The target was a DUF4649 domain-containing protein from Lentilactobacillus: MLEITYKNGSSLSKISYNSVEDFIANQRLETPDLEDYYEITSVTIDGKELQLSDSTILGLYKQLTA

The starting binder was an antibody Fv: VH: EVQLLESGGGVVQPGGSLRLSCAASGFTVSSNSMNWVRQAPGRGLEWVSAIYPGDGNTYYADSVKGRFTISRDNSKNTLYLQMNSLRAEDTAVYYCAKGKEISVGSHKVYPLDYWGQGTLVTVSS VL: DIVMTQSPLSLPVTPGEPASISCRSSQSLEFGGLPSNLDWYLQKPGQSPQLLIYLVSKRASGVPDRFSGSGSGTDFTLKISRVEAEDVGVYYCMQVFLRIRTFGQGTRLEIK

Structure prediction before any mutation:
């Protein structure tokens, strides 16, 4: 349901989570799937684009847990 | 037998620099998370920085970000902390600590299972 | 960032009696059913810290079974079933969140 397109250096990658809560739980791990500094190019929730004030994984995390 | 020995502490003026070293034996620094933790005189513990196995990703407490750099030299099995733009509040004993890799499902955690004896850094005019 | 708050800050205990130390986080440390990444450390007088408990409740190697950890969410507890003289020192909880480690301010355990 949550889909993230992000950059790690020159590579563009996609990852999805069944829910916002699954992403949040993953980012709380010591070794999460995504580094907090990765740049987000697109994020959707149930296909609907989410606008970010800080287009990093950490920015997404903070916006979703605010 | 795991051993960690910190060195490089001393007295330095505000704005100065120091480089701390942590010589490790009994394990490979590149295969573990390695951490710096400090303790100001009479105060509690404060985590400073970590470097993780693999790609060597690094993380810093907000209080030191941009001023301190953690690194390792795998050929010497040694961890470093480069401290620049030192301030009075950086005065502390600096501990080197090893994080043991523990698997939790498909991810890892790194509790700090071995600590060095510490090296004192004093920042004063 | 997450703040870890310990209580009490000072804990005088009669030998042989139980002790309990509380650690509270400013945000939930739940990991969707996985143990929270919360550790307990002991610093004995004049020594470096040592690991006691990791993942809330797991004892580190060589730690006696009189030490136990519990908790979830924001509230965590370290218990000592029968305090011994060698248990004196400062106890710290520590959490890992977004790869940042945060210690509580410490609880000084003393024999009275």

The site centered on a target loop running through Leu29, Glu30, Thr31 and Pro32 to Glu35, Asp36 and Tyr37, beside helical residues Ala25 to Arg28, Leu58 and Tyr61. Binder residues are marked HC (heavy chain) or LC (light chain) and numbered sequentially along each chain. All structures and effects on binding came from computational prediction, with nothing measured. Each mutant was compared with the baseline, the best design up to that point.

The first mutation, LC R101G in CDR-L3, removed an arginine that formed a salt bridge with target Glu30. It was predicted to destabilize the complex severely, and the binder could not be placed with confidence. Glycine has no side chain to balance the glutamate's charge and also loosens a backbone, so both effects may have contributed.

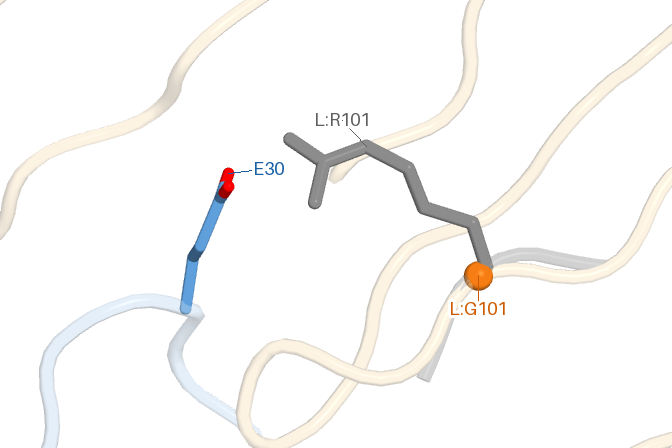
LC R101G near target Glu30, overlaid on the baseline pose, with the old side chain gray, the new residue orange and the target blue. Throughout, dashed lines are the polar contacts of just the one model drawn; a bond that most other predictions lack is treated as absent in the text.

Next, LC R101G was paired with LC L98F, which replaced a CDR-L3 leucine resting against target Gln27 and Tyr61. The pair was predicted to destabilize the complex, though less drastically than LC R101G alone. No reliable pose emerged to show how phenylalanine might have softened the loss, and the starting design remained the baseline.

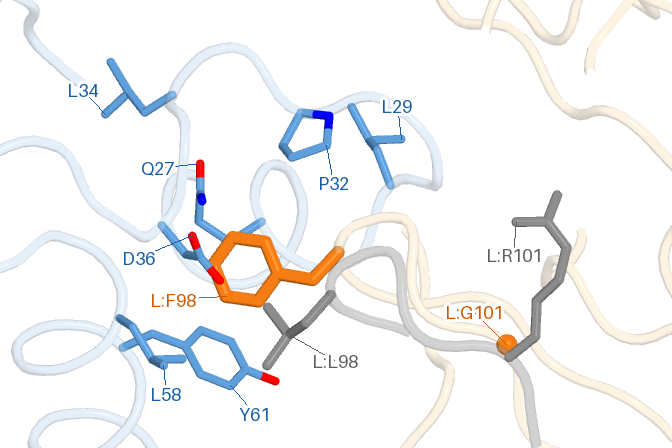
LC L98F and LC R101G, with target residues including Gln27, Leu58 and Tyr61.

HC Y52K changed a CDR-H2 tyrosine that lay against target Glu30 and hydrogen-bonded to it, while HC S106R changed a CDR-H3 serine with no steady target contact. Together they were predicted to stabilize the complex, and both entered the baseline. HC Lys52 formed a salt bridge with target Glu30, and HC Arg106 with target Asp33. LC Arg99 also gained a salt bridge to target Asp36 and hydrogen bonds to the target backbone at Gln27 and Leu29, although LC Phe97 lost touch with target Tyr61. Positive charge probably suited this acidic loop, but neither mutation was tested alone.

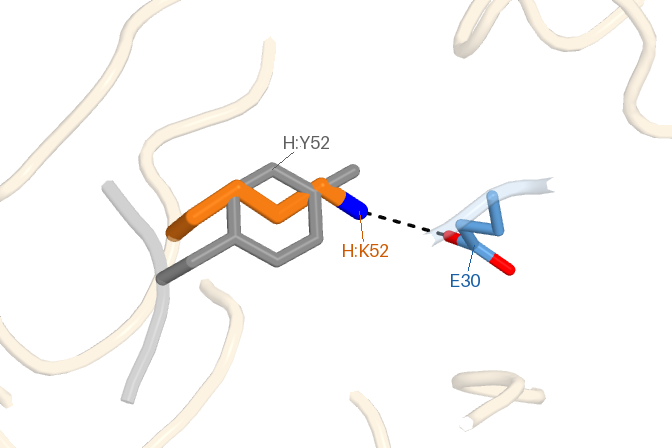
HC Y52K beside target Glu30.

LC R99T replaced the CDR-L3 arginine that now bonded to target Gln27, Leu29 and Asp36 and lay across Glu30 and Pro32. Strong destabilization was predicted, with no dependable pose. Threonine is short and uncharged, so it probably could not span the target's backbone and aspartate as arginine had.

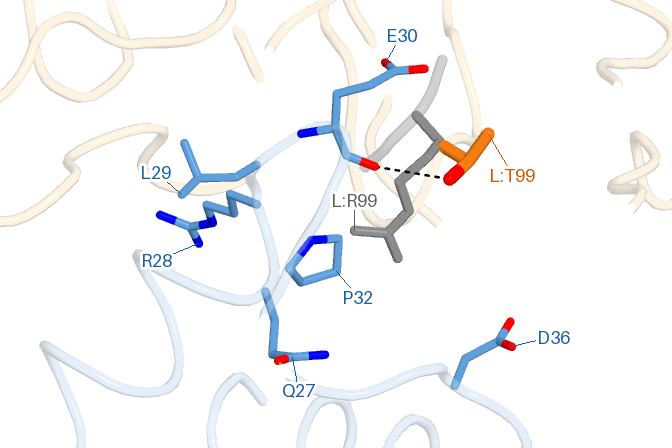
LC R99T with target Gln27 to Glu30, Pro32 and Asp36.

In CDR-H3, HC H107Y was combined with HC Y110K. The histidine had touched target Leu29, while the tyrosine had packed against target Glu30 and Thr31 and made a backbone hydrogen bond with Glu30. This mutant was predicted to destabilize the complex greatly. Its placement was uncertain, so contacts could not show which mutation was responsible.

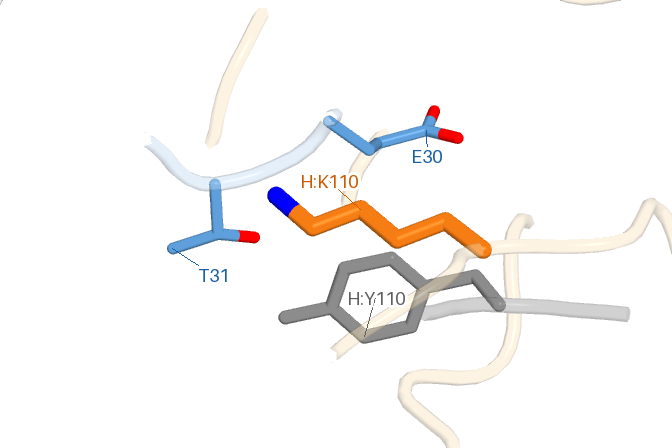
HC Y110K beside target Glu30 and Thr31.

HC Y110V changed only the tyrosine lying over target Glu30 and Thr31. The prediction was again a large destabilization without a trustworthy pose. A small, branched valine probably could not cover the surface that the flat ring had covered.

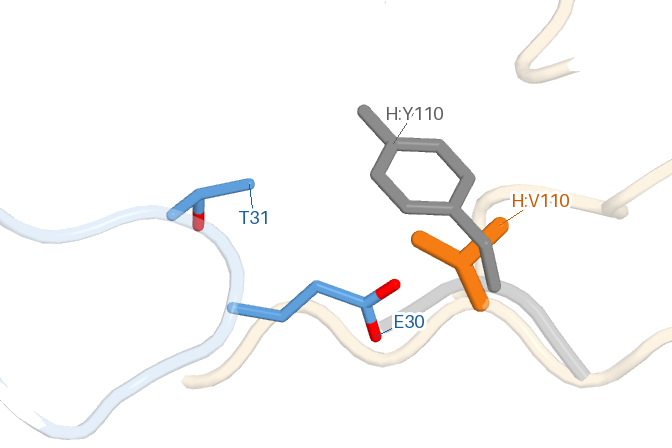
HC Y110V overlaid on the baseline pose, with target Glu30 and Thr31.

HC Y110W put tryptophan in place of the same tyrosine. Predicted stability was about unchanged, and the baseline kept tyrosine. Tryptophan preserved the backbone hydrogen bond and the packing against target Glu30 and Thr31, suggesting that an aromatic face mattered more than its exact shape.

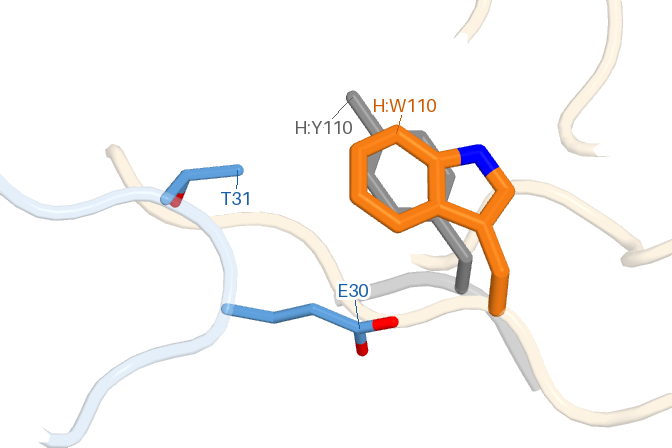
HC Y110W with target Glu30 and Thr31.

Another mutation of that tyrosine, HC Y110L, came with LC N37V, at a CDR-L1 asparagine hydrogen-bonded to target Glu30. They were predicted to destabilize the complex sharply. HC Leu110 still touched target Glu30 but lost the backbone bond and the Thr31 contact, and LC Val37 made no steady contact. Other links disappeared too: HC Arg106 with target Asp33, HC Lys108 with target Thr31, and LC Val96 with target Glu30. Although LC Leu34 now met target Arg28, the pair seemed to loosen the modelled hold on the central loop.

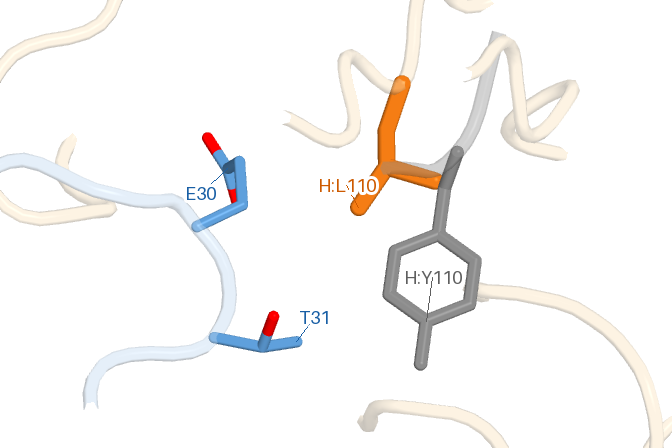
HC Y110L next to target Glu30 and Thr31.

LC F97W enlarged a CDR-L3 phenylalanine that leaned on target Arg28. It was predicted to destabilize the complex. Tryptophan still lay against the same arginine, so the contacts did not explain the result, although the larger ring may have fitted less comfortably.

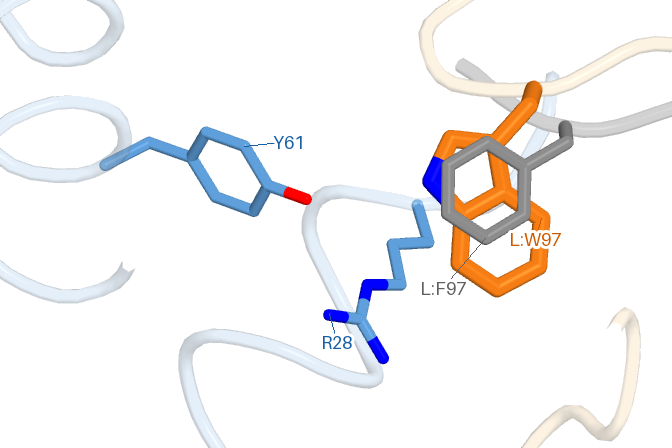
LC F97W with target Arg28 and Tyr61.

In CDR-L1, LC L34Y replaced a leucine that only grazed target Leu29. The mutation was predicted to stabilize the complex and was carried forward. LC Tyr34 packed against target Ala25 and Leu29 and hydrogen-bonded to Asn26. A longer side chain with a ring and a polar tip apparently suited this helix, which offered both nonpolar surface and a hydrogen-bonding partner.

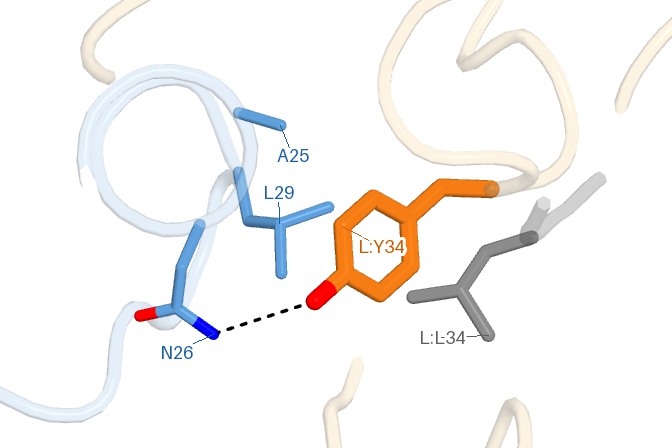
LC L34Y beside target Ala25, Asn26 and Leu29.

HC N57Y and LC L98M were then made together. The CDR-H2 asparagine had hydrogen-bonded to target Glu35 and Tyr37 and rested on the latter. The leucine had touched target Arg28 and Tyr61, sharing a backbone-to-backbone hydrogen bond with Arg28. The mutant was predicted to stabilize the complex and became the baseline. LC Met98 kept the leucine's contacts, while HC Tyr57 kept only the packing against target Tyr37. Nearby, HC Lys52 gained a salt bridge to target Glu35, HC Tyr59 lost its hydrogen bond to that glutamate, and HC Asp55 bonded to target Tyr37 while approaching the like charge of Glu35. The benefit could have come from this rearrangement, from methionine's flexible fit, or from both.

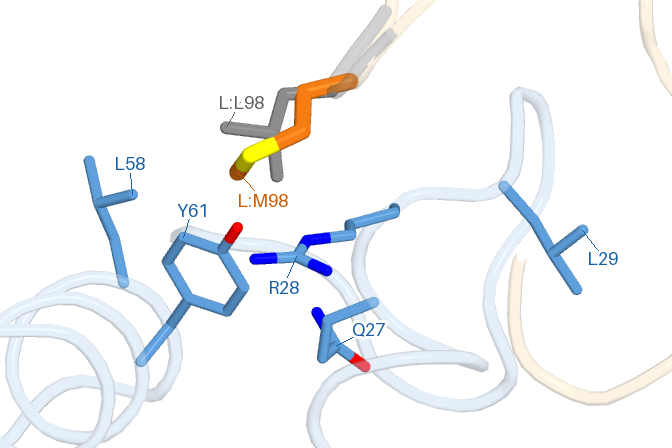
LC L98M among target Gln27, Arg28, Leu29, Leu58 and Tyr61.

LC Y34Q and LC F97L removed the tyrosine lying along target Ala25, Asn26 and Leu29 and the phenylalanine against target Arg28. A large destabilization was predicted, and the pose was left unresolved. Losing aromatic packing along the helix was a plausible cause, though the mutations' separate shares were unknown.

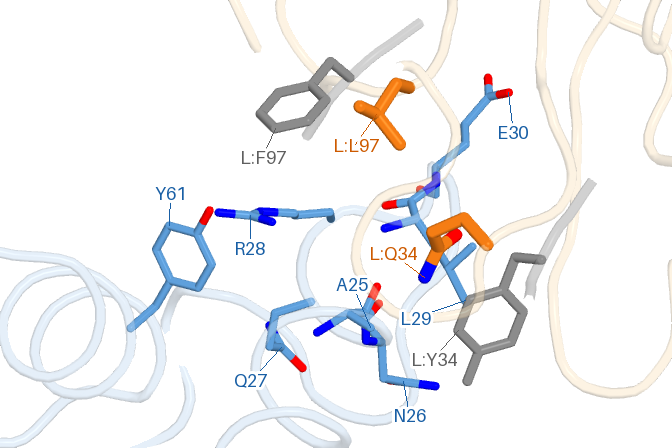
LC Y34Q and LC F97L overlaid on the baseline pose, with target Ala25 to Glu30 and Tyr61.

LC V96K and LC F97T altered CDR-L3 neighbors that touched target Glu30 and Arg28, respectively. This combination was predicted to destabilize the complex. Both new residues kept those partners, and LC Lys96 even added a salt bridge to Glu30. LC Phe31 and LC Met98 gained contacts with the target loop, but LC Phe31 and LC Tyr34 left target Ala25, and HC Tyr59 lost a hydrogen bond to target Asp36. Another charge at an already well-paired glutamate may have been too little to offset the lost ring and shifted packing.

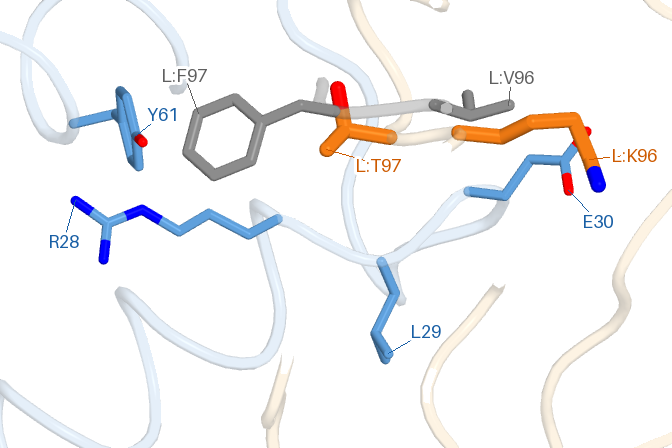
LC V96K and LC F97T with target Arg28, Leu29, Glu30 and Tyr61.

HC Y110F removed the hydroxyl from the tyrosine covering target Glu30 and Thr31. It was predicted to leave stability essentially unchanged and was not kept. Phenylalanine retained the packing and backbone hydrogen bond, suggesting that the hydroxyl was dispensable.

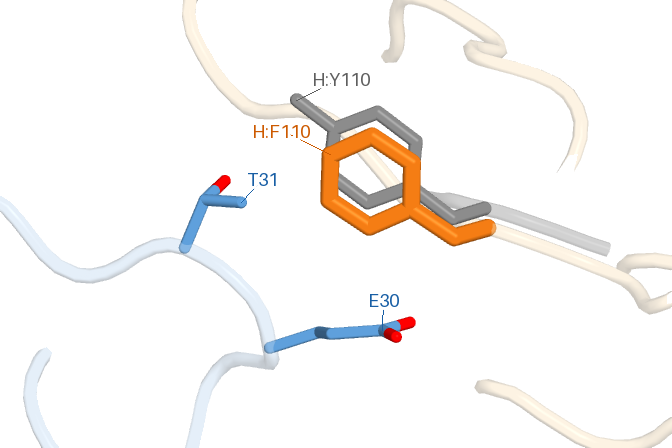
HC Y110F beside target Glu30 and Thr31.

HC Y57S shortened the residue resting on target Tyr37, and LC R99Y replaced the arginine linking the target backbone with Asp36. Together they were predicted to destabilize the complex heavily. HC Ser57 only brushed target Tyr37, and LC Tyr99 scarcely reached Asp36. HC Tyr59 also lost its bond to target Asp36, and LC Tyr34 its packing against target Ala25 and Asn26. The result was consistent with the cost of LC R99T, although the serine may also have contributed.

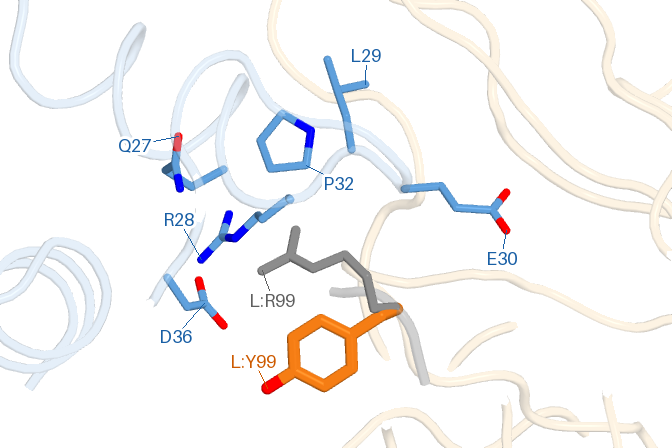
LC R99Y with target Gln27 to Glu30, Pro32 and Asp36.

The best design carried HC Y52K, N57Y and S106R with LC L34Y and L98M, and was predicted to form a far more stable complex than the starting binder: VH: EVQLLESGGGVVQPGGSLRLSCAASGFTVSSNSMNWVRQAPGRGLEWVSAIKPGDGYTYYADSVKGRFTISRDNSKNTLYLQMNSLRAEDTAVYYCAKGKEISVGRHKVYPLDYWGQGTLVTVSS VL: DIVMTQSPLSLPVTPGEPASISCRSSQSLEFGGYPSNLDWYLQKPGQSPQLLIYLVSKRASGVPDRFSGSGSGTDFTLKISRVEAEDVGVYYCMQVFMRIRTFGQGTRLEIK

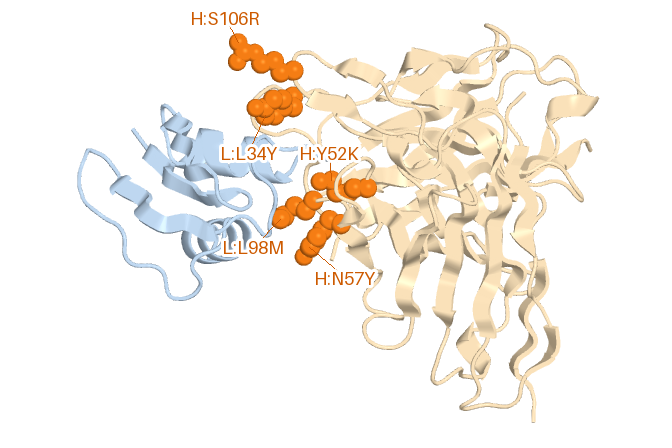
The final complex, with the target pale blue, the binder pale orange and the mutated side chains as orange spheres.

The predictions favored a binder that surrounded target Glu30, with arginine at LC 101, an aromatic ring at HC 110 and supporting contacts from LC Asn37 and LC Val96. Arginine at LC 99 tied the target backbone to Asp36. Along the helix, they favored tyrosine at LC 34 and phenylalanine at LC 97, with methionine or leucine at LC 98. HC Lys52, Arg106 and Tyr57, like LC Met98, were favored only within paired mutations, and in the final model HC Lys52 paired with target Glu35 while HC Arg106 made no steady contact. The predictions argued against removing either CDR-L3 arginine, putting a nonaromatic residue at HC 110, or enlarging LC Phe97. They also disfavored both pairs that shrank that phenylalanine, even when the accompanying mutation added a salt bridge.